Designing a minibinder against GrpE

The surface that the binder covered on GrpE, from the Parcubacteria group, consisted of two helical stretches and the loop between them. Hydrophobic side chains ran along both helices, bordered by polar and charged groups. The binder, a 94-residue miniprotein, lay against this surface with its first and third helices.

Target sequence: MDQDKTEEPQKRIEELEKERDEFLAGWQRARADFLNYKKEEASRMKGWMEYAEQEFLYRLLPILDNLERAEREVKEEKDSKLAQGFLHIGKQLRDILKSHGVTEIETEGKKFDPALHEAVGSAKGNMPIGYVADVKEKGYMYRNTLLRPAKVMVITETTT

Starting binder: SPKEEKKKKNKEKLKKYIKIFKILLKVLEELKELTGDDLDELIEEMKELLKEAEEAEKNPENLNSEIMEKLEDKAEDVLKKLEEKMKERKKKSQ

Computed backbone of the complex, before any changes:
């Protein structure tokens, strides 16, 4: 038996109101889900951008190491055009690092600190045993996070 | 012999330049890979310069101060162009 499609107008109104309320609830749920998705997406994007920035800065360090090596190679030719060129480029890379919160780890006159330094050998020197003698590779912090430790020679025998 | 001493100094300087040019080429290649910047012209200029310097090393009897100055000037030009490109990138990223 077919349902009476011409039921009283009041019954049809109640059916339409129920359908409206159900669609409204569905729309409200969908809107809430979308807003939550947007919040989660923004948080994921921020995390990815921070990771990408740190990765970019980390990969920039070997380039700066190479430039500083070139600066040392031309140091003997005081005021040479090549020396000035390398110094200018090196300054720009160091400025980029600084502007992103990267700072060089201090090594001169410092005790060896395994949280900041990597010992790659031992040396004889004038500072007390356990102090940094020489820096083989510069280290850097990204704000308060270790980006790369300084590779250092550590004094294990005094000259005095 | 003054002539022989100057030729020896030029040979030693050329060896240093070849080392420096290899470093600069590596820097340009690493910067291109890292940043995606258009450094192809500079990389090609450095490859040609390095090839020129290595050929000069093979024929040291033809080495003179004019050749050494030409090599230095070309390398400086590459460095200056690189500096300009880096300044342009800094402005756009700010």
């Amino acid at each position: 038996m077919d349902q009476d499609k011409t039921e009283e107008p009041q019954k049809r109104i109640e059916e339409l109101e129920k359908e409206r309320d159900e669609f409204l609830a569905g729309w409200q749920r969908a809107r809430a889900d979308f807003l939550n998705y947007k919040k989660e997406e923004a948080s994921r994007m921020k995390g990815w951008m921070e990771y990408a920035e740190q990765e970019f800065l980390y990969r920039l360090l070997p380039i700066l190491d190479n430039l500083e090596r070139a600066e040392r190679e031309v140091k003997e030719e005081k005021d040479s055009k090549l020396a000035q060129g390398f110094l200018h480029i090196g300054k720009q890379l160091r400025d980029i690092l600084k502007s992103h919160g990267v700072t060089e780890i201090e090594t001169e006159g410092k005790k060896f600190d395994p949280a900041l330094h990597e010992a790659v050998g031992s040396a004889k020197g004038n500072m007390p045993i356990g102090y940094v003698a020489d820096v083989k590779e510069k280290g850097y912090m990204y704000r308060n996070t270790l980006l790369r430790p300084a590779k250092v020679m550590v004094i294990t025998e005094t000259t005095t | 012999s003054p002539k022989e001493e100057k030729k020896k100094k030029n040979k030693e300087k050329l060896k240093k330049y070849i080392k420096i040019f290899k470093i600069l080429l590596k820097v340009l290649e690493e910067l291109k890979e890292l940043t995606g910047d258009d450094l192809d012209e500079l990389i090609e200029e450095m490859k040609e310069l390095l090839k020129e310097a290595e050929e000069a090393e093979k024929n040291p009897e033809n080495l003179n101060s004019e050749i050494m100055e030409k090599l230095e000037d070309k390398a400086e030009d590459v460095l200056k162009k690189l500096e300009e490109k880096m300044k342009e990138r800094k402005k756009k990223s700010q």

All structures and outcomes here were computed, and none was checked by experiment. A script chose the changes, and each variant was built on and compared with the best design so far, called the reference.

1. The change Glu83→Ser came out ahead in the prediction. In the binder's third helix, the glutamate had rested against the target's hydrophobic Ile89. Serine instead formed hydrogen bonds with the target's His88 and Gln92, including a backbone hydrogen bond with the latter. A small, neutral hydroxyl probably suited this polar border better than a long, charged side chain. This variant became the reference.

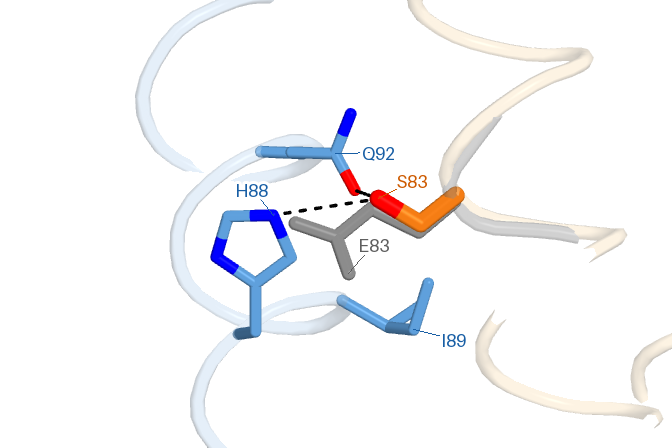
Glu83→Ser beside the target's His88, Ile89 and Gln92, with the old side chain in gray, the new one in orange and target residues in blue. These views use one predicted model apiece and draw its polar contacts as dashes; a bond that most other predictions lack is treated as absent in the text.

2. Together, Leu24→Phe and Lys26→Tyr in the first helix left the score about level. Phenylalanine met the target's Phe86, as leucine had, and tyrosine leaned on the target's Asn66, which lysine had only grazed. Meanwhile, the binder's Glu30 lost its hydrogen bond to Asn66. The aromatic rings may have gained about as much as they disturbed, and neither was kept.

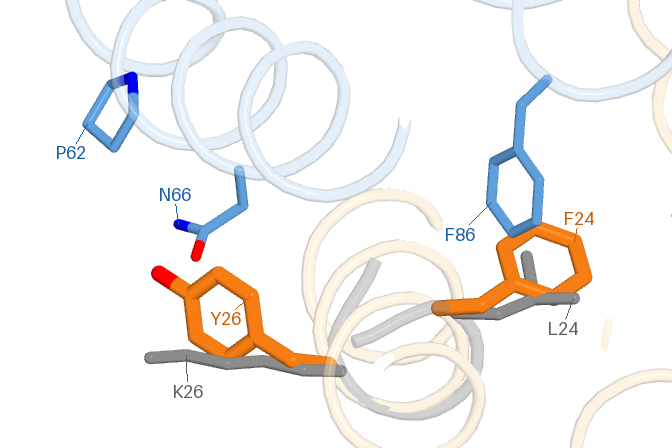
Leu24→Phe and Lys26→Tyr, with the target's Pro62, Asn66 and Phe86.

3. A variant combining Glu76→Ala and Lys87→Thr was superior by the score. Both sites lay in the third helix. Alanine kept the glutamate's contact with the target's Lys81, while threonine made a hydrogen bond to the target's Gln92, which lysine had scarcely reached. The binder's Val27 also gained contact with the target's Ile63. A short polar side chain plausibly fitted well beside Gln92, but the effects of the two changes could not be separated. Both were carried forward.

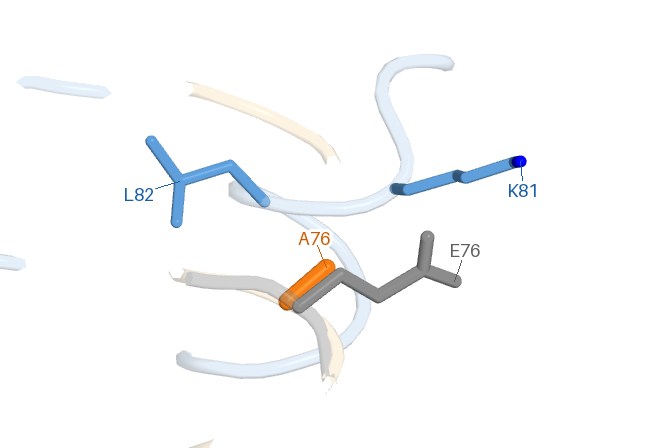
Glu76→Ala, with the target's Lys81 and Leu82.

4. With Ala75→Ile, the binder was predicted to bind much more weakly. This third-helix alanine had only brushed the target's Leu82. Isoleucine pressed against it, and the binder's Glu72 lost its hydrogen bond to the backbone of the target's Lys81. Although pairing hydrophobic side chains is often favorable, there was probably too little room here for a larger one. Alanine stayed.

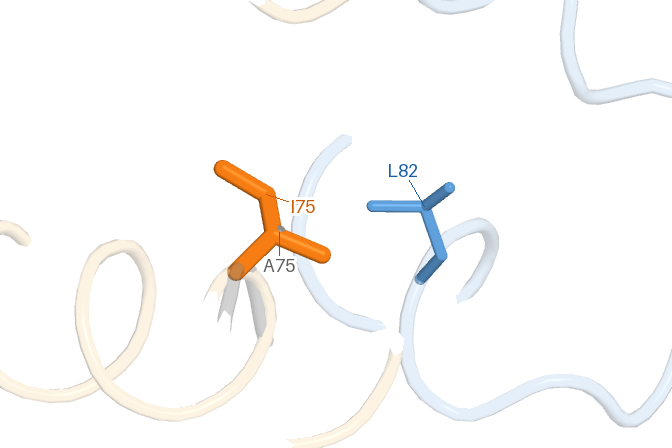
Ala75→Ile next to the target's Leu82.

5. Glu30→Leu paired with Ala75→Met fell far behind in the prediction. In the first helix, Glu30 had touched the target's Ile63 and hydrogen-bonded to its Asn66. Leucine, which cannot make that side-chain bond, lay against the target's Phe56 and Leu60 instead, and methionine reached the target's Leu82. The whole binder settled differently, gaining some contacts but losing those of its Lys19 and Ile20 with the target's Glu73. The result fitted the idea of crowding at position 75, though either change could have contributed. Both were discarded.

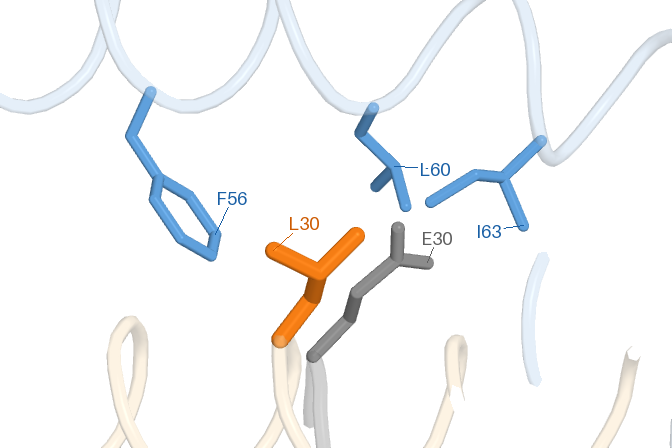
Glu30→Leu with the target's Phe56, Leu60 and Ile63, the old binder overlaid on the new pose.

6. Thr35→Val made no appreciable difference to the score. At this end of the first helix, both side chains lay against the target's Phe56. They are nearly the same shape, so the contact apparently cared little whether it was offered a hydroxyl or a methyl group. The reference kept threonine.

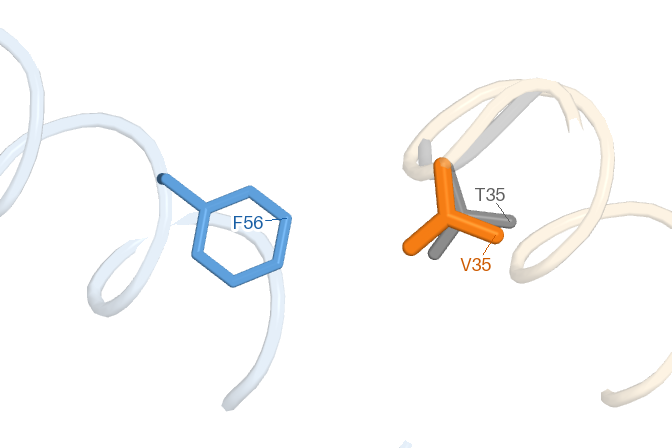
Thr35→Val beside the target's Phe56.

7. The triple change Lys16→Ile, Ile23→Thr and Leu31→Ala was far inferior by the score. The variant could not be placed reliably on the target, so its contacts were unknown. In the reference's first helix, Lys16 had hovered near the target's Glu73, Glu76 and Glu77, Ile23 had covered its Asn66, Arg69 and Ala70, and Leu31 had met its Ile63. Shrinking two hydrophobic side chains while removing a positive charge near an acidic patch may have cost too much support. No single change could be blamed, and none was retained.

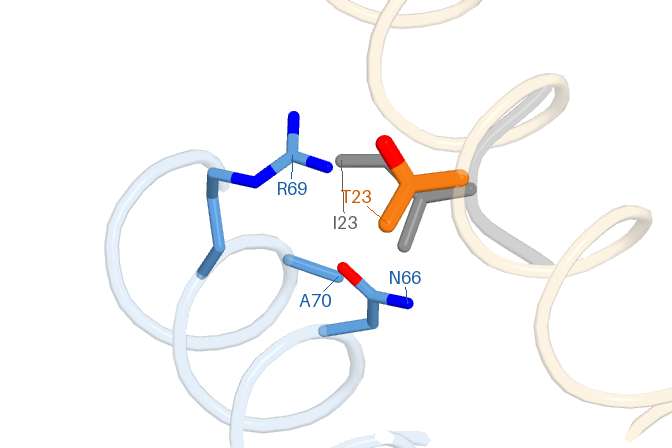
Ile23→Thr with the target's Asn66, Arg69 and Ala70, the variant overlaid on the earlier design's pose.

8. Lys13→Arg, Ile23→Val and Asp73→Glu together came out behind in the prediction. In the first helix, arginine formed a salt bridge with the target's Glu77, which lysine had hardly contacted. In the third, the binder's new glutamate preserved the aspartate's salt bridge to the target's Lys81. Valine, however, reached only the target's Asn66, giving up Arg69 and Ala70, and the binder's Glu30 lost its hydrogen bond to Asn66. The reduced coverage at position 23 was a plausible cause, though it was not tested alone. The reference stood.

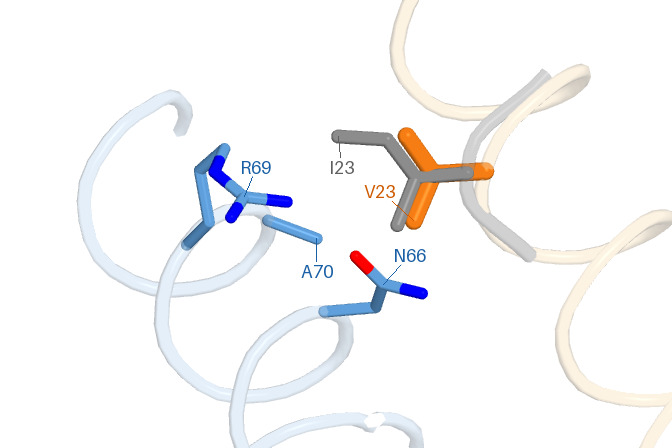
Ile23→Val, with the target's Asn66, Arg69 and Ala70.

9. Predicted binding was much weaker with Ile20→Phe and Met86→Gln. The first-helix isoleucine had contacted the target's Glu73, Val74 and Phe86, whereas phenylalanine met Ala70 and Val74. The third-helix methionine had spanned the target's Ile89, Gln92 and Leu93, whereas glutamine kept only Gln92. The binder also moved, pulling its Ile23 away from the target's Arg69 and Ala70. The rigid ring may have fitted poorly, the polar amide may have been a poor partner for the hydrophobic residues, or both. Neither change was kept.

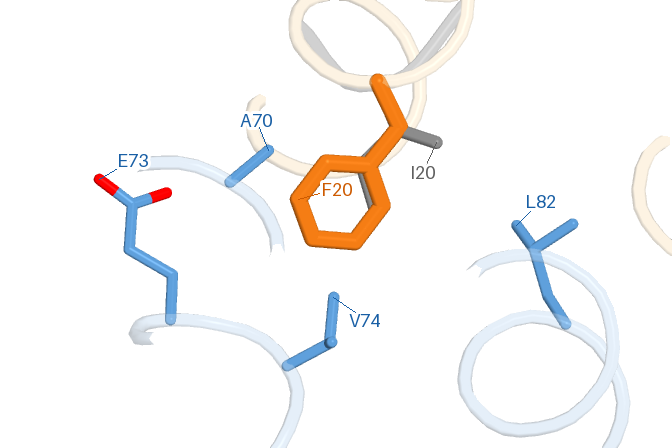
Ile20→Phe with the target's Ala70, Glu73, Val74 and Leu82, the old binder overlaid on the new pose.

10. A variant carrying Ile23→Val, Glu72→Arg and Leu79→Ile ended up far behind in the prediction. Valine again reached only the target's Asn66. In the third helix, arginine kept contact with the target's Leu82 but lacked the glutamate's hydrogen bond to the backbone of Lys81, and isoleucine added the target's Ile89 to the Gly85 and Phe86 that leucine had covered. The binder's Tyr17 picked up the target's Glu77, but its Asp73 lost the salt bridge to Lys81 and its Glu30 the hydrogen bond to Asn66. A positive charge near the target's lysine may have compounded the loss at position 23. All three changes were dropped.

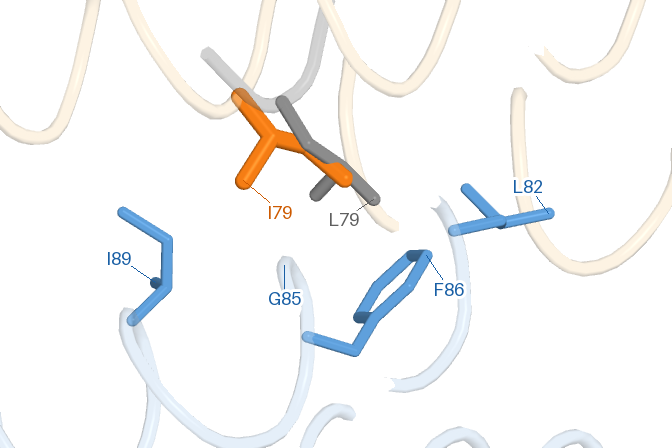
Leu79→Ile among the target's Leu82, Gly85, Phe86 and Ile89.

11. With Tyr17→Phe, Ile20→Leu and Glu30→Gln, all in the first helix, the binder was predicted to bind more tightly. Phenylalanine kept the tyrosine's contact with the target's Leu82, and glutamine kept both the contact with the target's Ile63 and the hydrogen bond to Asn66. Leucine retained the target's Glu73, Val74 and Phe86 while adding Ala70 and Leu82. The binder's Lys16 also gained a salt bridge to the target's Glu77. Leucine's branching may have filled the space between the target's helices better, though the credit belonged to the changes as a group. This variant became the reference.

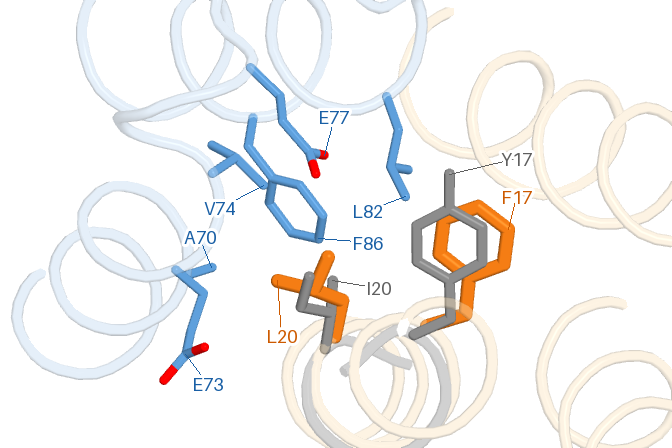
Ile20→Leu and Tyr17→Phe, with the target's Ala70, Glu73, Val74, Glu77, Leu82 and Phe86.

12. Ala76→Phe finished roughly even in the prediction. The third-helix alanine had touched the target's Lys81. The ring touched Gly85 as well, and the binder's Glu72 gained contact with Lys81. Unlike its neighbor at position 75, this site seemed to have room for bulk, but the extra contact brought no clear benefit. Alanine was retained.

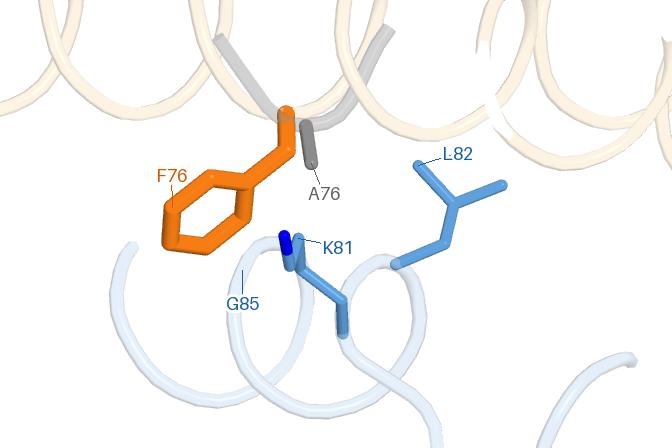
Ala76→Phe, with the target's Lys81, Leu82 and Gly85.

13. By the score, Ser83→Asp was markedly inferior. Aspartate still hydrogen-bonded to the target's His88 and Gln92, but the backbone hydrogen bond with Gln92 disappeared, as did the distant contact between the binder's Thr35 and the target's Phe56. Since serine had also beaten glutamate here, the site probably disfavored a carboxylate, which is larger and costly to strip of water. Serine stayed.

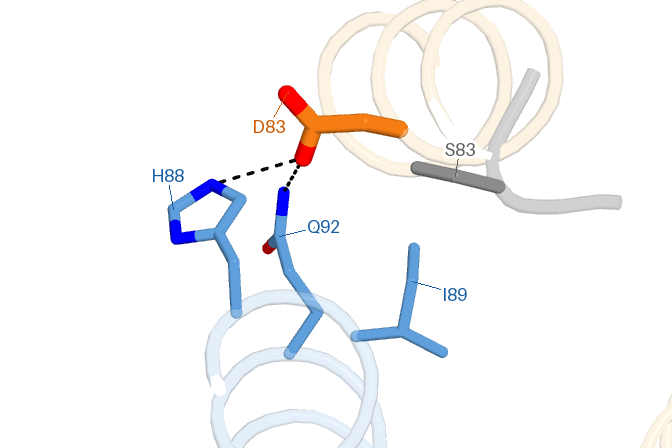
Ser83→Asp beside the target's His88, Ile89 and Gln92.

14. The score hardly moved with Lys16→His. The first-helix lysine had made a hydrogen bond to the backbone of the target's Glu73 and a salt bridge to its Glu77. Histidine kept the hydrogen bond and rested against Glu73, but gave up the salt bridge, and the binder's Val27 lost contact with the target's Ile63. The salt bridge therefore appeared dispensable, at least with this replacement. The reference was unchanged.

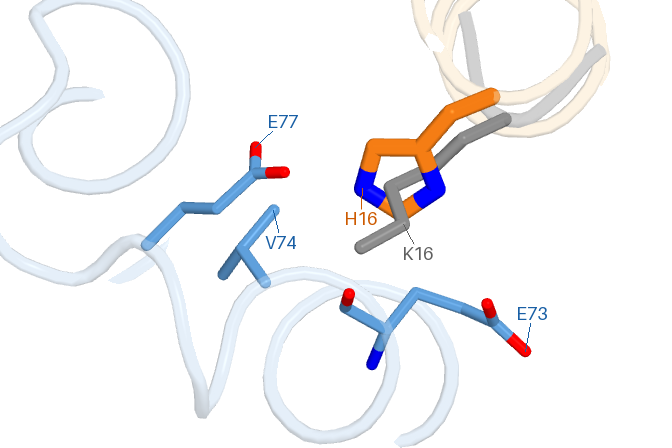
Lys16→His, with the target's Glu73, Val74 and Glu77.

15. Lys16→Arg came out about equal to the reference in the prediction. Arginine kept the salt bridge to the target's Glu77 but lost the hydrogen bond to the backbone of Glu73. Taken with the histidine result, this suggested that the position accepted several ways of meeting the acidic patch. Lysine was kept.

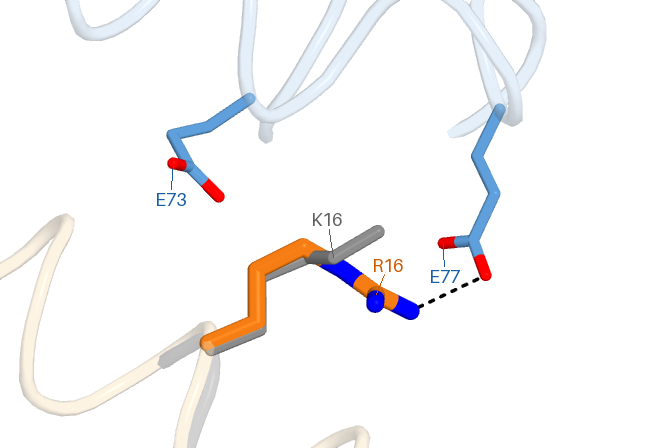
Lys16→Arg, with the target's Glu73 and Glu77.

The best design overall was variant 11, which carried Tyr17→Phe, Ile20→Leu, Glu30→Gln, Glu76→Ala, Glu83→Ser and Lys87→Thr. It came out far ahead of the starting binder in the prediction, and its interface was modelled with confidence.

Final binder: SPKEEKKKKNKEKLKKFIKLFKILLKVLEQLKELTGDDLDELIEEMKELLKEAEEAEKNPENLNSEIMEKLEDKAADVLKKLSEKMTERKKKSQ

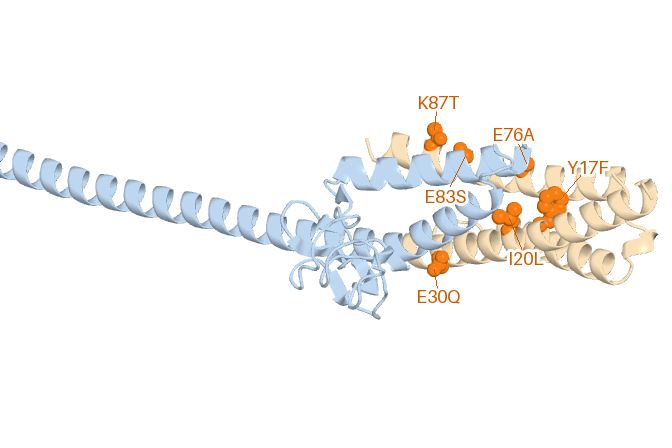
The final complex, with the target in pale blue, the binder in pale orange and the side chains that differ from the start as orange spheres.

The predictions favored a hydrophobic interface with polar partners at its borders. On the binder's first helix, Phe17, Leu20 and Leu24 covered the region around the target's Val74, Leu82 and Phe86, Ile23 reached Asn66, Arg69 and Ala70, and Val27, Leu31 and Leu34 continued the strip over Ile63 to Phe56. On the third helix, Leu79, Leu82 and Met86 covered the area around the target's Gly85, Phe86 and Ile89.

At the borders, the clearest preference was for a small, neutral serine at binder position 83, facing the target's His88 and Gln92. The favored design also offered Thr87 to the target's Gln92, Gln30 to its Asn66, and the acidic Glu72 and Asp73 near its Lys81. Binder positions 16, 35 and 76 tolerated some variation.

The predictions argued most directly against an acidic residue at binder position 83 and added bulk at 75. On weaker evidence, from combined changes, they also disfavored shortening Ile23 or Leu31, an aromatic ring at 20, leucine at 30, a positive charge at 72 and a polar replacement for Met86.